Side-chain swaps in a nanobody against MutS

A glutamate on a helix of MutS, the bacterial DNA mismatch repair protein, stood out in this site because all three CDR loops of the starting nanobody reached it. Beside it lay a patch of hydrophobic side chains and an extended loop near the start of the target chain. Every structure and outcome here is a computer prediction, and none has been tested in the laboratory.

MutS target: MKNNGEMDAVEIPIDGTLDLHGFRPADIGDLVEAYLHECRSREILRGRIIHGKGIGTLRETVHATLRKLSFVKGFRLGDESSGSWGATLFELQPQDK

Starting nanobody: QVQLVESGGGLVQAGGSLRLSCAASGITLKKYRVGWYRQAPGKERELVAGITPGGIIAYYADSVKGRFTISRDNAKNTVYLQMNSLKPEDTAVYYCAADHYDDPSLQYWGQGTQVTVSS

Computed backbone of the complex, before any changes:
């Protein structure tokens, strides 16, 4: 018997690339934070978040979220030389062992 | 006192379904990453599925993708594992565990529930 009151989660591979297309703007901050925590726990310390080219609400939300996270070592917009148009490249501090 | 209690295990024929529950007391599961793990006799415990604190991201072991679904009901402080198309190789003790990204000492395990899939 199906129970429609349960929360639905999206299956996302934790491989260092997060594509934000199709997610609600209201969920982006929490999504990015959760994804980066999962990357860090797997020692995936570099990756990218795909938000689209140009000036947009998704990019601004991503950057605001990354600035808040203490374990984010740095981030920058991707470009042609990095092969990551429409994305933000991030680097994380490792977890202590 | 923090307690995670698994339920919903049992004996089922191959191709059948079971729904496991992990009910928590003493902590608010919404704040924790929650995972289902299983351990078959003679094998190491393995992650089956996980769900992030906000409930937005789920992830699965390759062996269960498409057959198992993890979900969270924060009002009931409970996490579920819907197990469909069960196979004899899914036979194991299933455990839920909760951990906190910022404090590794905040890790809790349930006692486990047996799932047996007969051919």
């Amino acid at each position: 018997m199906k129970n429609n009151g349960e929360m639905d989660a999206v299956e996302i591979p934790i491989d260092g690339t997060l594509d934000l297309h199709g997610f609600r703007p209201a969920d982006i901050g929490d999504l990015v934070e959760a994804y980066l925590h999962e990357c860090r726990s797997r020692e995936i310390l570099r990756g990218r978040i795909i938000h689209g080219k140009g000036i947009g609400t998704l990019r601004e939300t991503v950057h605001a979220t990354l600035r808040k996270l203490s374990f984010v070592k740095g981030f920058r917009l991707g470009d042609e030389s990095s092969g990551s148009w429409g994305a933000t490249l991030f680097e994380l501090q490792p977890q202590d062992k | 006192q923090v307690q995670l209690v698994e339920s919903g295990g049992g004996l089922v024929q191959a191709g059948g379904s079971l729904r496991l529950s992990c009910a928590a007391s003493g902590i608010t599961l919404k704040k924790y990453r929650v995972g289902w793990y299983r351990q078959a006799p003679g094998k190491e415990r393995e992650l089956v599925a996980g769900i992030t604190p906000g409930g937005i991201i789920a992830y699965y072991a390759d062996s269960v993708k498409g057959r198992f679904t993890i979900s969270r009901d924060n009002a009931k402080n409970t996490v579920y594992l819907q197990m469909n198309s069960l196979k004899p190789e899914d036979t194991a003790v299933y455990y839920c565990a909760a951990d906190h990204y910022d404090d590794p000492s905040l890790q809790y395990w349930g006692q486990g529930t047996q799932v047996t899939v007969s051919s």

Residues are numbered sequentially along each chain, without any antibody numbering scheme. The glutamate was MutS E38, and the nanobody met it with R33 in CDR1, T52 and Y59 in CDR2, and Y101 in CDR3. The nanobody's I56 and I57 lay against the hydrophobic patch, while the backbone of its A58 paired with the target's loop at V10 and I12. Each candidate carried one or more swaps in the nanobody and was compared with the current lead, which at first was the starting sequence.

Candidate 1. R33K, in CDR1, ranked lower than the current lead. The arginine had formed a salt bridge with MutS E38 and a hydrogen bond with MutS S41, despite sitting near the like charge of the target's R42. With lysine, the nanobody could not be placed reliably, so there were no new contacts to read. Lysine keeps the positive charge, which suggests that arginine's longer reach or its broad, hydrogen-bonding guanidinium group also mattered.

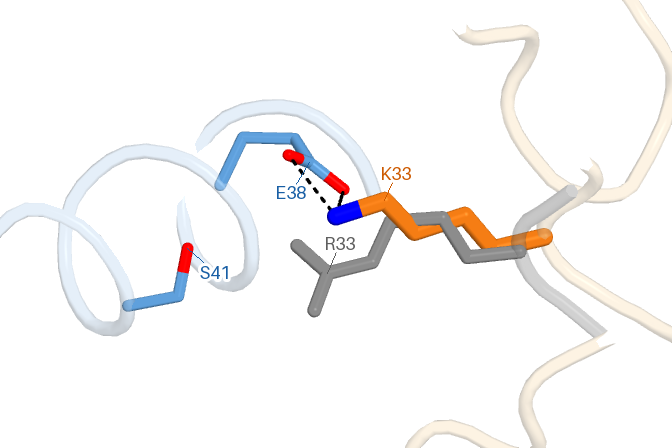
R33K beside target residues E38 and S41, with the old side chain in gray, the new one in orange and the target's residues in blue. Throughout, dashed lines are the polar contacts of just the one model drawn; the description keeps to bonds found in a majority of the models.

Candidate 2. The CDR2 swap T52K also ranked lower. Threonine had rested against A34 and E38 on the target helix, and the lysine variant had no dependable binding geometry. A positive charge near a glutamate looks attractive on paper, but a long side chain may not fit where a short one sits against a helix.

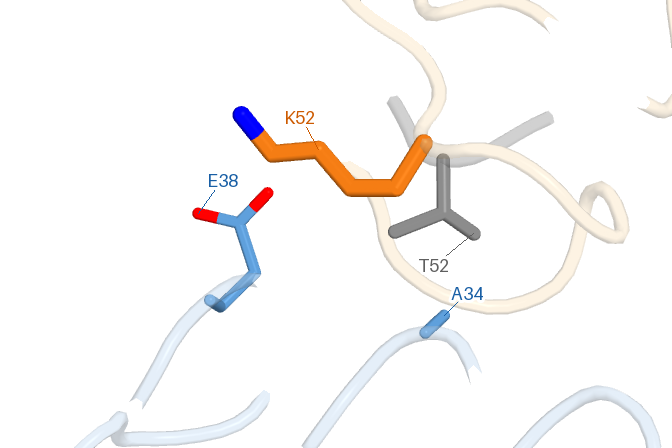
T52K with target residues A34 and E38.

Candidate 3. With R33I, the design ranked far lower. Isoleucine is branched and nonpolar, so it can supply neither the salt bridge to MutS E38 nor the hydrogen bond to MutS S41. No convincing complex emerged. The fall was steeper than with lysine, consistent with charge supplying part of what arginine offered.

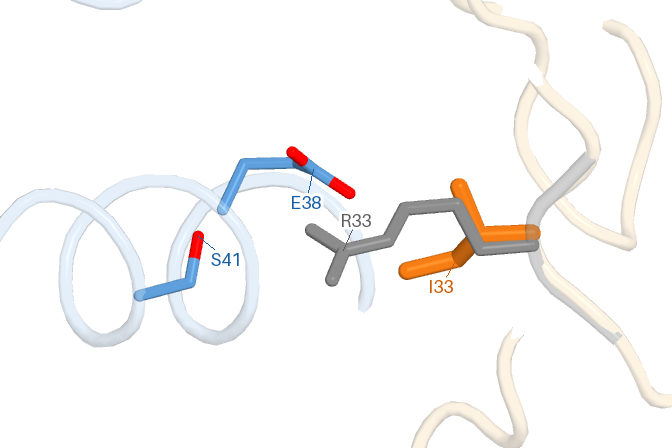
R33I, laid onto the earlier design's pose, with target residues E38 and S41.

Candidate 4. T52K and G54W, both in CDR2, together ranked lower. The nanobody's T52 had lain against the target's A34 and E38, whereas its G54 had only grazed the target's M7. The placement of the variant was uncertain. Since T52K had already ranked lower alone, little could be learned about the tryptophan, except that it did not rescue the lysine.

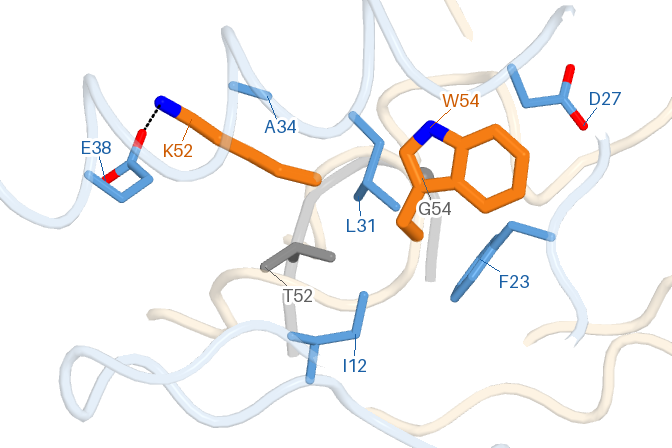
G54W and T52K with target residues I12, F23, D27, L31, A34 and E38.

Candidate 5. R33Y ranked far lower, and the starting sequence remained the current lead. Tyrosine can donate a hydrogen bond, but its neutral ring cannot reproduce arginine's ion pair with MutS E38. Again the prediction failed to settle on a complex. Size and a polar tip were apparently not enough here.

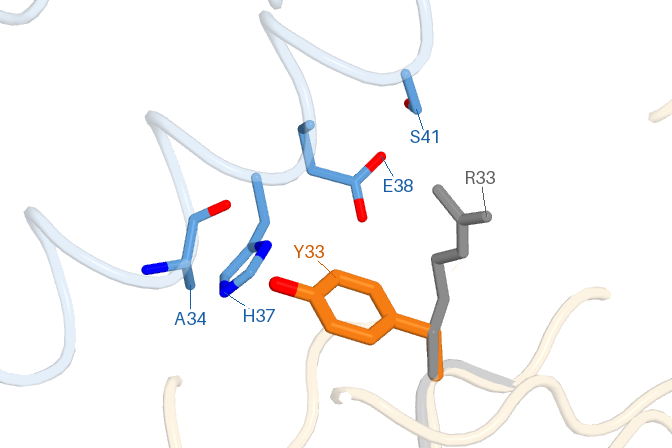
R33Y, laid onto the earlier design's pose, with target residues A34, H37, E38 and S41.

Candidate 6. Pairing Y59G in CDR2 with Y101F in CDR3 gave a design that ranked lower. Both tyrosines had touched MutS E38 and hydrogen-bonded to it, and Y101 had also leaned on MutS H37. The swaps removed the whole side chain at one position and the hydroxyl at the other, and no trustworthy arrangement of the proteins resulted. Their separate effects could not be distinguished.

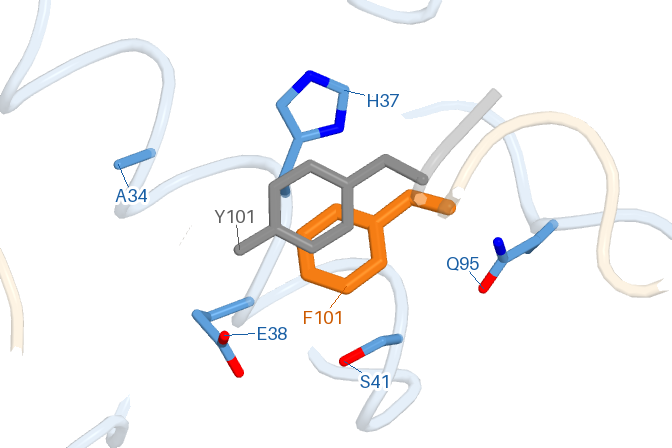
Y101F with target residues A34, H37, E38, S41 and Q95.

Candidate 7. Y59M ranked level with the current lead and was not carried forward. Methionine stayed in contact with MutS E38 but lacked tyrosine's hydrogen bond to it. Elsewhere, the nanobody's framework K65 gained a salt bridge with MutS E11, and its A58 lost the backbone hydrogen bond to MutS I12. The hydroxyl at position 59 seemed dispensable, although those other shifts complicated the comparison.

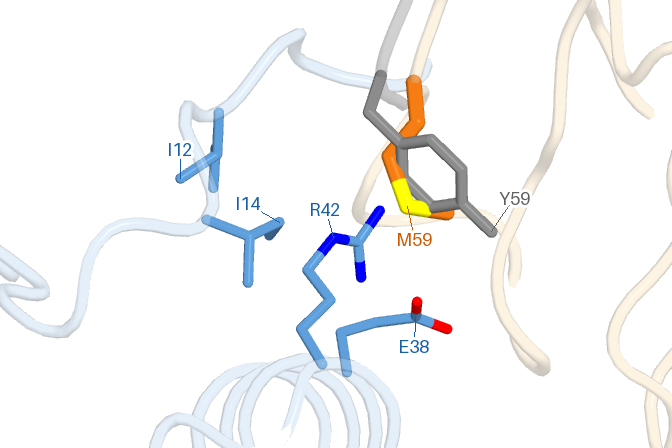
Y59M with target residues I12, I14, E38 and R42.

Candidate 8. The design with T52Y ranked lower. A large ring replaced the compact threonine that had nestled against the target's A34 and E38, and the nanobody's position became uncertain. Lysine and tyrosine differ in chemistry, but both are much longer than threonine, so limited room was a plausible common cause.

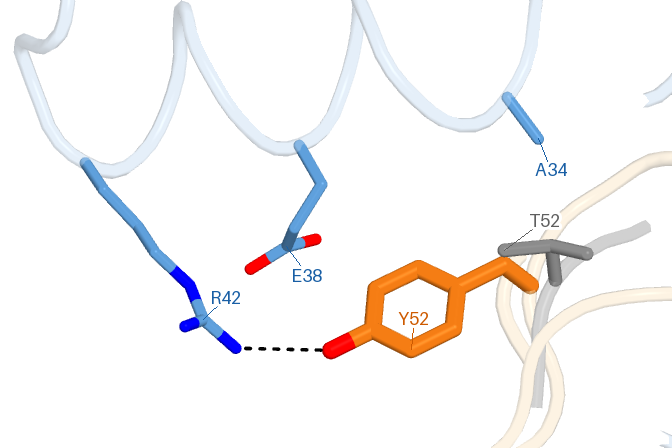
T52Y with target residues A34, E38 and R42.

Candidate 9. Y59F ranked higher and became the current lead. Phenylalanine kept the contact with MutS E38 and gave up the hydrogen bond. Around it, the nanobody's R33 now also pressed against MutS E38, Y101 reached MutS A34, and D102 came near the like charge of MutS E33. In CDR2, I56 lost touch with the target's D30, and I57 with its A34. These mixed changes offered no simple explanation. Since methionine had only broken even, the benefit may have come from keeping the ring while shedding a hydroxyl that was costly to bury.

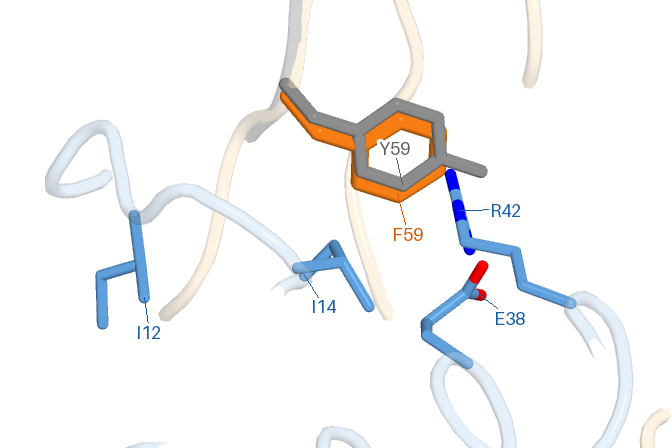
Y59F with target residues I12, I14, E38 and R42.

Candidate 10. Y101L, made on the lead carrying F59, ranked far lower. The CDR3 tyrosine had spanned A34, H37 and E38 on the target helix and hydrogen-bonded to the glutamate. The leucine variant yielded no credible complex. Leucine is hydrophobic but has neither a flat ring nor a hydroxyl, and this candidate could not show which loss mattered more.

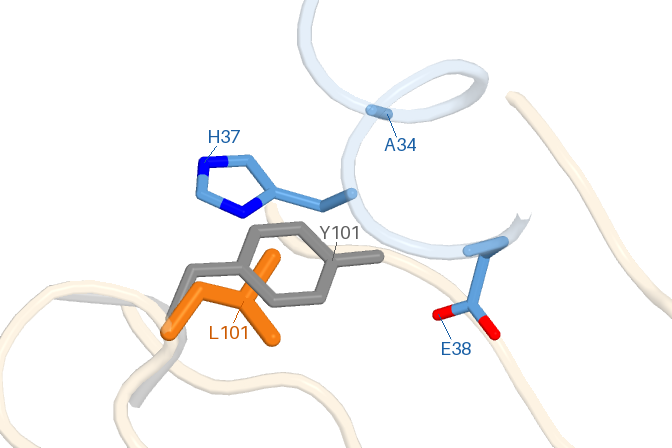
Y101L with target residues A34, H37 and E38.

Candidate 11. I51F in CDR2, combined with Y101F, ranked about the same as the current lead, and neither swap was kept. F51 touched MutS A9, as isoleucine had. F101 held on to MutS H37 but lost the contacts with the target's A34 and E38, including the hydrogen bond. Set beside the leucine result, this suggested that the ring mattered more than the hydroxyl, though I51F could have masked a cost.

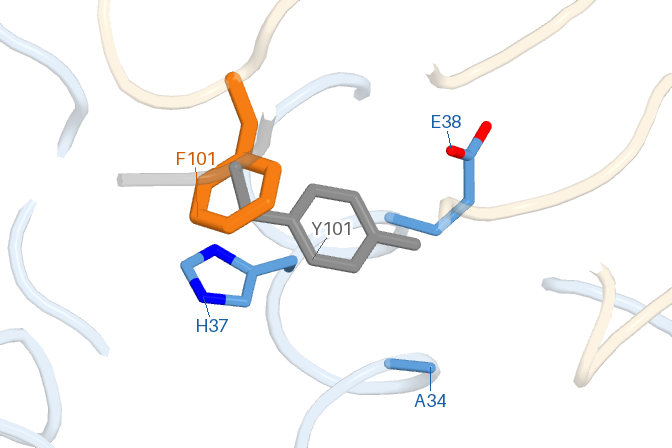
Y101F with target residues A34, H37 and E38.

Candidate 12. A58H in CDR2 together with Y101L ranked far lower. The nanobody's A58 had hydrogen-bonded to the target's V10 and I12 through its backbone, and Y101 had covered the target helix. The variant could not be positioned with any certainty. Y101L alone had produced a similar fall, so the histidine could not be judged.

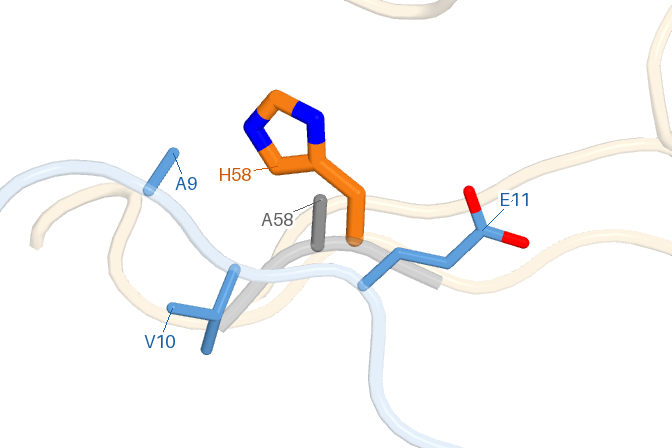
A58H with target residues A9, V10 and E11.

Candidate 13. The CDR2 swap I57L left the ranking essentially unchanged and was set aside. Isoleucine had sat among the target's I12, L31 and Y35. Leucine kept I12 and L31 but traded Y35 for F23. Moving the branch point at constant size seemed to exchange one hydrophobic contact for another of similar worth.

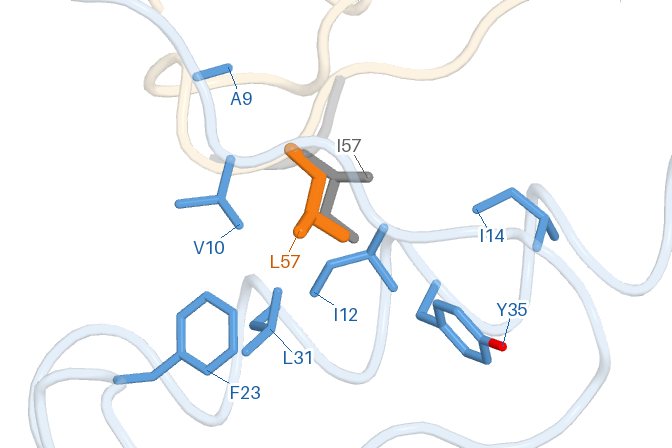
I57L with target residues A9, V10, I12, I14, F23, L31 and Y35.

Candidate 14. I57M ranked far higher, giving a new current lead with both M57 and F59. Methionine retained the contacts with the target's I12, L31 and Y35 and added its I14 and A34. Being longer, unbranched and flexible, it probably filled the hydrophobic space between the target's loop and helix more completely than isoleucine or leucine.

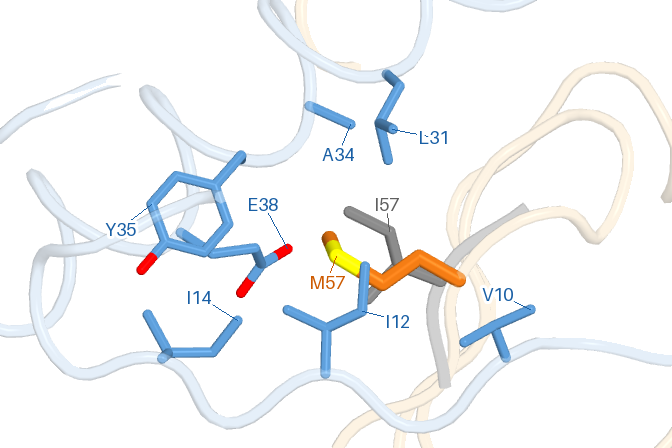
I57M with target residues V10, I12, I14, L31, A34, Y35 and E38.

Candidate 15. G55N and M57F, both in CDR2, ranked higher as a pair and were carried forward in the current lead. F57 kept the target's I12, L31, A34 and Y35, and reached its V10 in place of I14. N55 only brushed the target's M7, D8 and A9, much as glycine had brushed the latter two. Nearby, the nanobody's I56 gained contact with MutS D30 and L31 but lost its backbone hydrogen bond to MutS V10, and K65 formed a salt bridge with MutS E11. A large nonpolar ring is a natural match for this patch, but neither swap was tested alone, so the gain belonged to the pair.

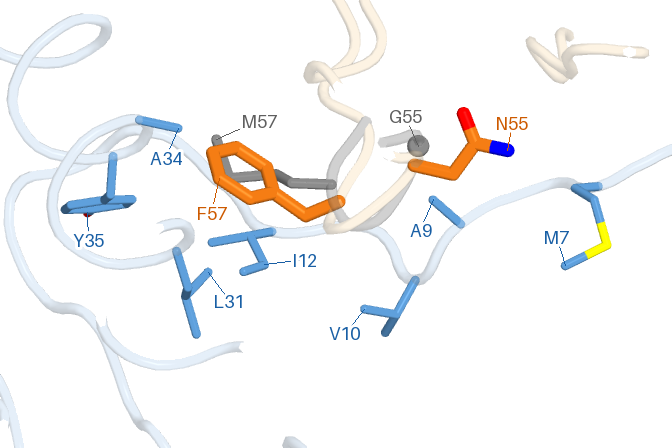
M57F and G55N with target residues M7, A9, V10, I12, L31, A34 and Y35.

Candidate 16. With I56T in CDR2, the design ranked lower. Isoleucine had stretched across the target's D27, D30 and L31, whereas threonine touched only L31. The salt bridge between the nanobody's K65 and MutS E11 also disappeared. Threonine is smaller and more polar, and it gained no hydrogen bond to the aspartates, so reduced coverage of the helix was a likely cause.

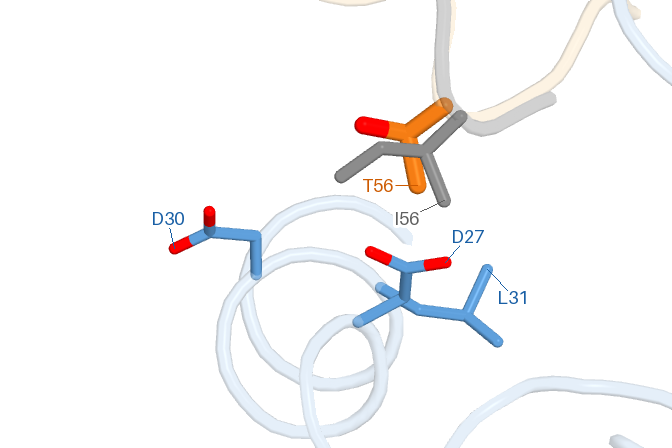
I56T with target residues D27, D30 and L31.

Candidate 17. R33H in CDR1 and F59M in CDR2 together ranked far lower. In the current lead, R33 formed its salt bridge with MutS E38 and F59 lay against MutS I14 and E38. The variant had no well-defined placement. Histidine is shorter than arginine and mostly uncharged at neutral pH. Earlier results made it the likelier culprit, but methionine had also done less well than phenylalanine at position 59, and both may have contributed.

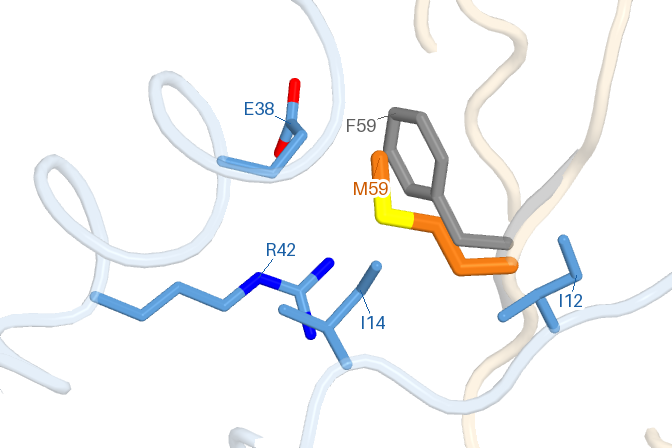
F59M with target residues I12, I14, E38 and R42.

Candidate 18. Y101S ranked far lower, leaving the current lead in place. Tyrosine had covered the target's A34, H37 and E38 and hydrogen-bonded to the last of these, while serine made no lasting contact with MutS. A new contact between the nanobody's N55 and MutS M7 did not compensate. A hydroxyl on so short a side chain apparently could not stand in for the ring's reach and surface.

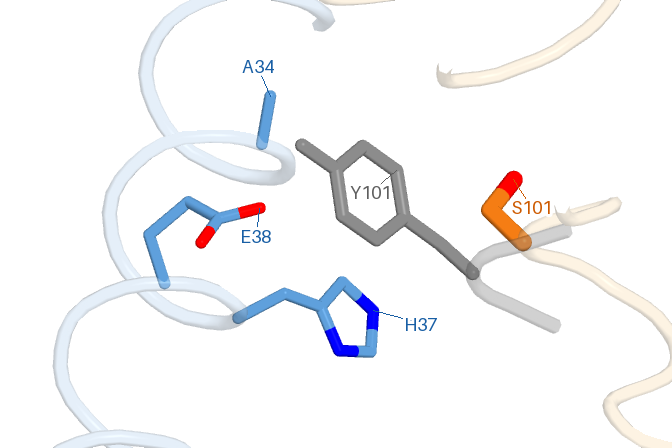
Y101S with target residues A34, H37 and E38.

The best design overall was candidate 15, which differed from the start by G55N, I57F and Y59F. It ranked far higher than the starting nanobody, and its interface was predicted with confidence.

Final nanobody: QVQLVESGGGLVQAGGSLRLSCAASGITLKKYRVGWYRQAPGKERELVAGITPGNIFAFYADSVKGRFTISRDNAKNTVYLQMNSLKPEDTAVYYCAADHYDDPSLQYWGQGTQVTVSS

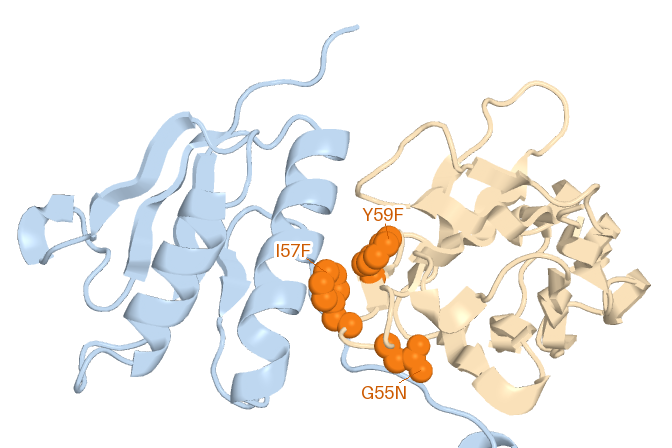
The whole final complex, with the target in pale blue, the nanobody in pale orange and the side chains that differ from the start as orange spheres.

On the target helix, the predictions favored arginine at nanobody position 33 to pair with MutS E38, and an aromatic ring at position 101 to lie against MutS H37. Tyrosine there also reached the target's A34 and E38, and phenylalanine held level only when accompanied by I51F. At position 59, phenylalanine was preferred to tyrosine or methionine, so not every hydrogen bond to the glutamate was worth keeping.

In the hydrophobic patch around the target's I12, L31, A34 and Y35, the predictions favored a nonpolar side chain with more reach than isoleucine at nanobody position 57: methionine, or phenylalanine alongside N55. Isoleucine at position 56 covered the neighboring helix surface. The modelled interface also included backbone pairing between the nanobody's A58 and the target's V10 and I12, and framework salt bridges from R19 to MutS E6 and from K65 to MutS E11, although no swap tested these in isolation.

For predicted binding, the nanobody changes to avoid were replacing R33, even with lysine, putting a long or bulky side chain at position 52, shrinking I56 to threonine, and giving up the ring at position 101.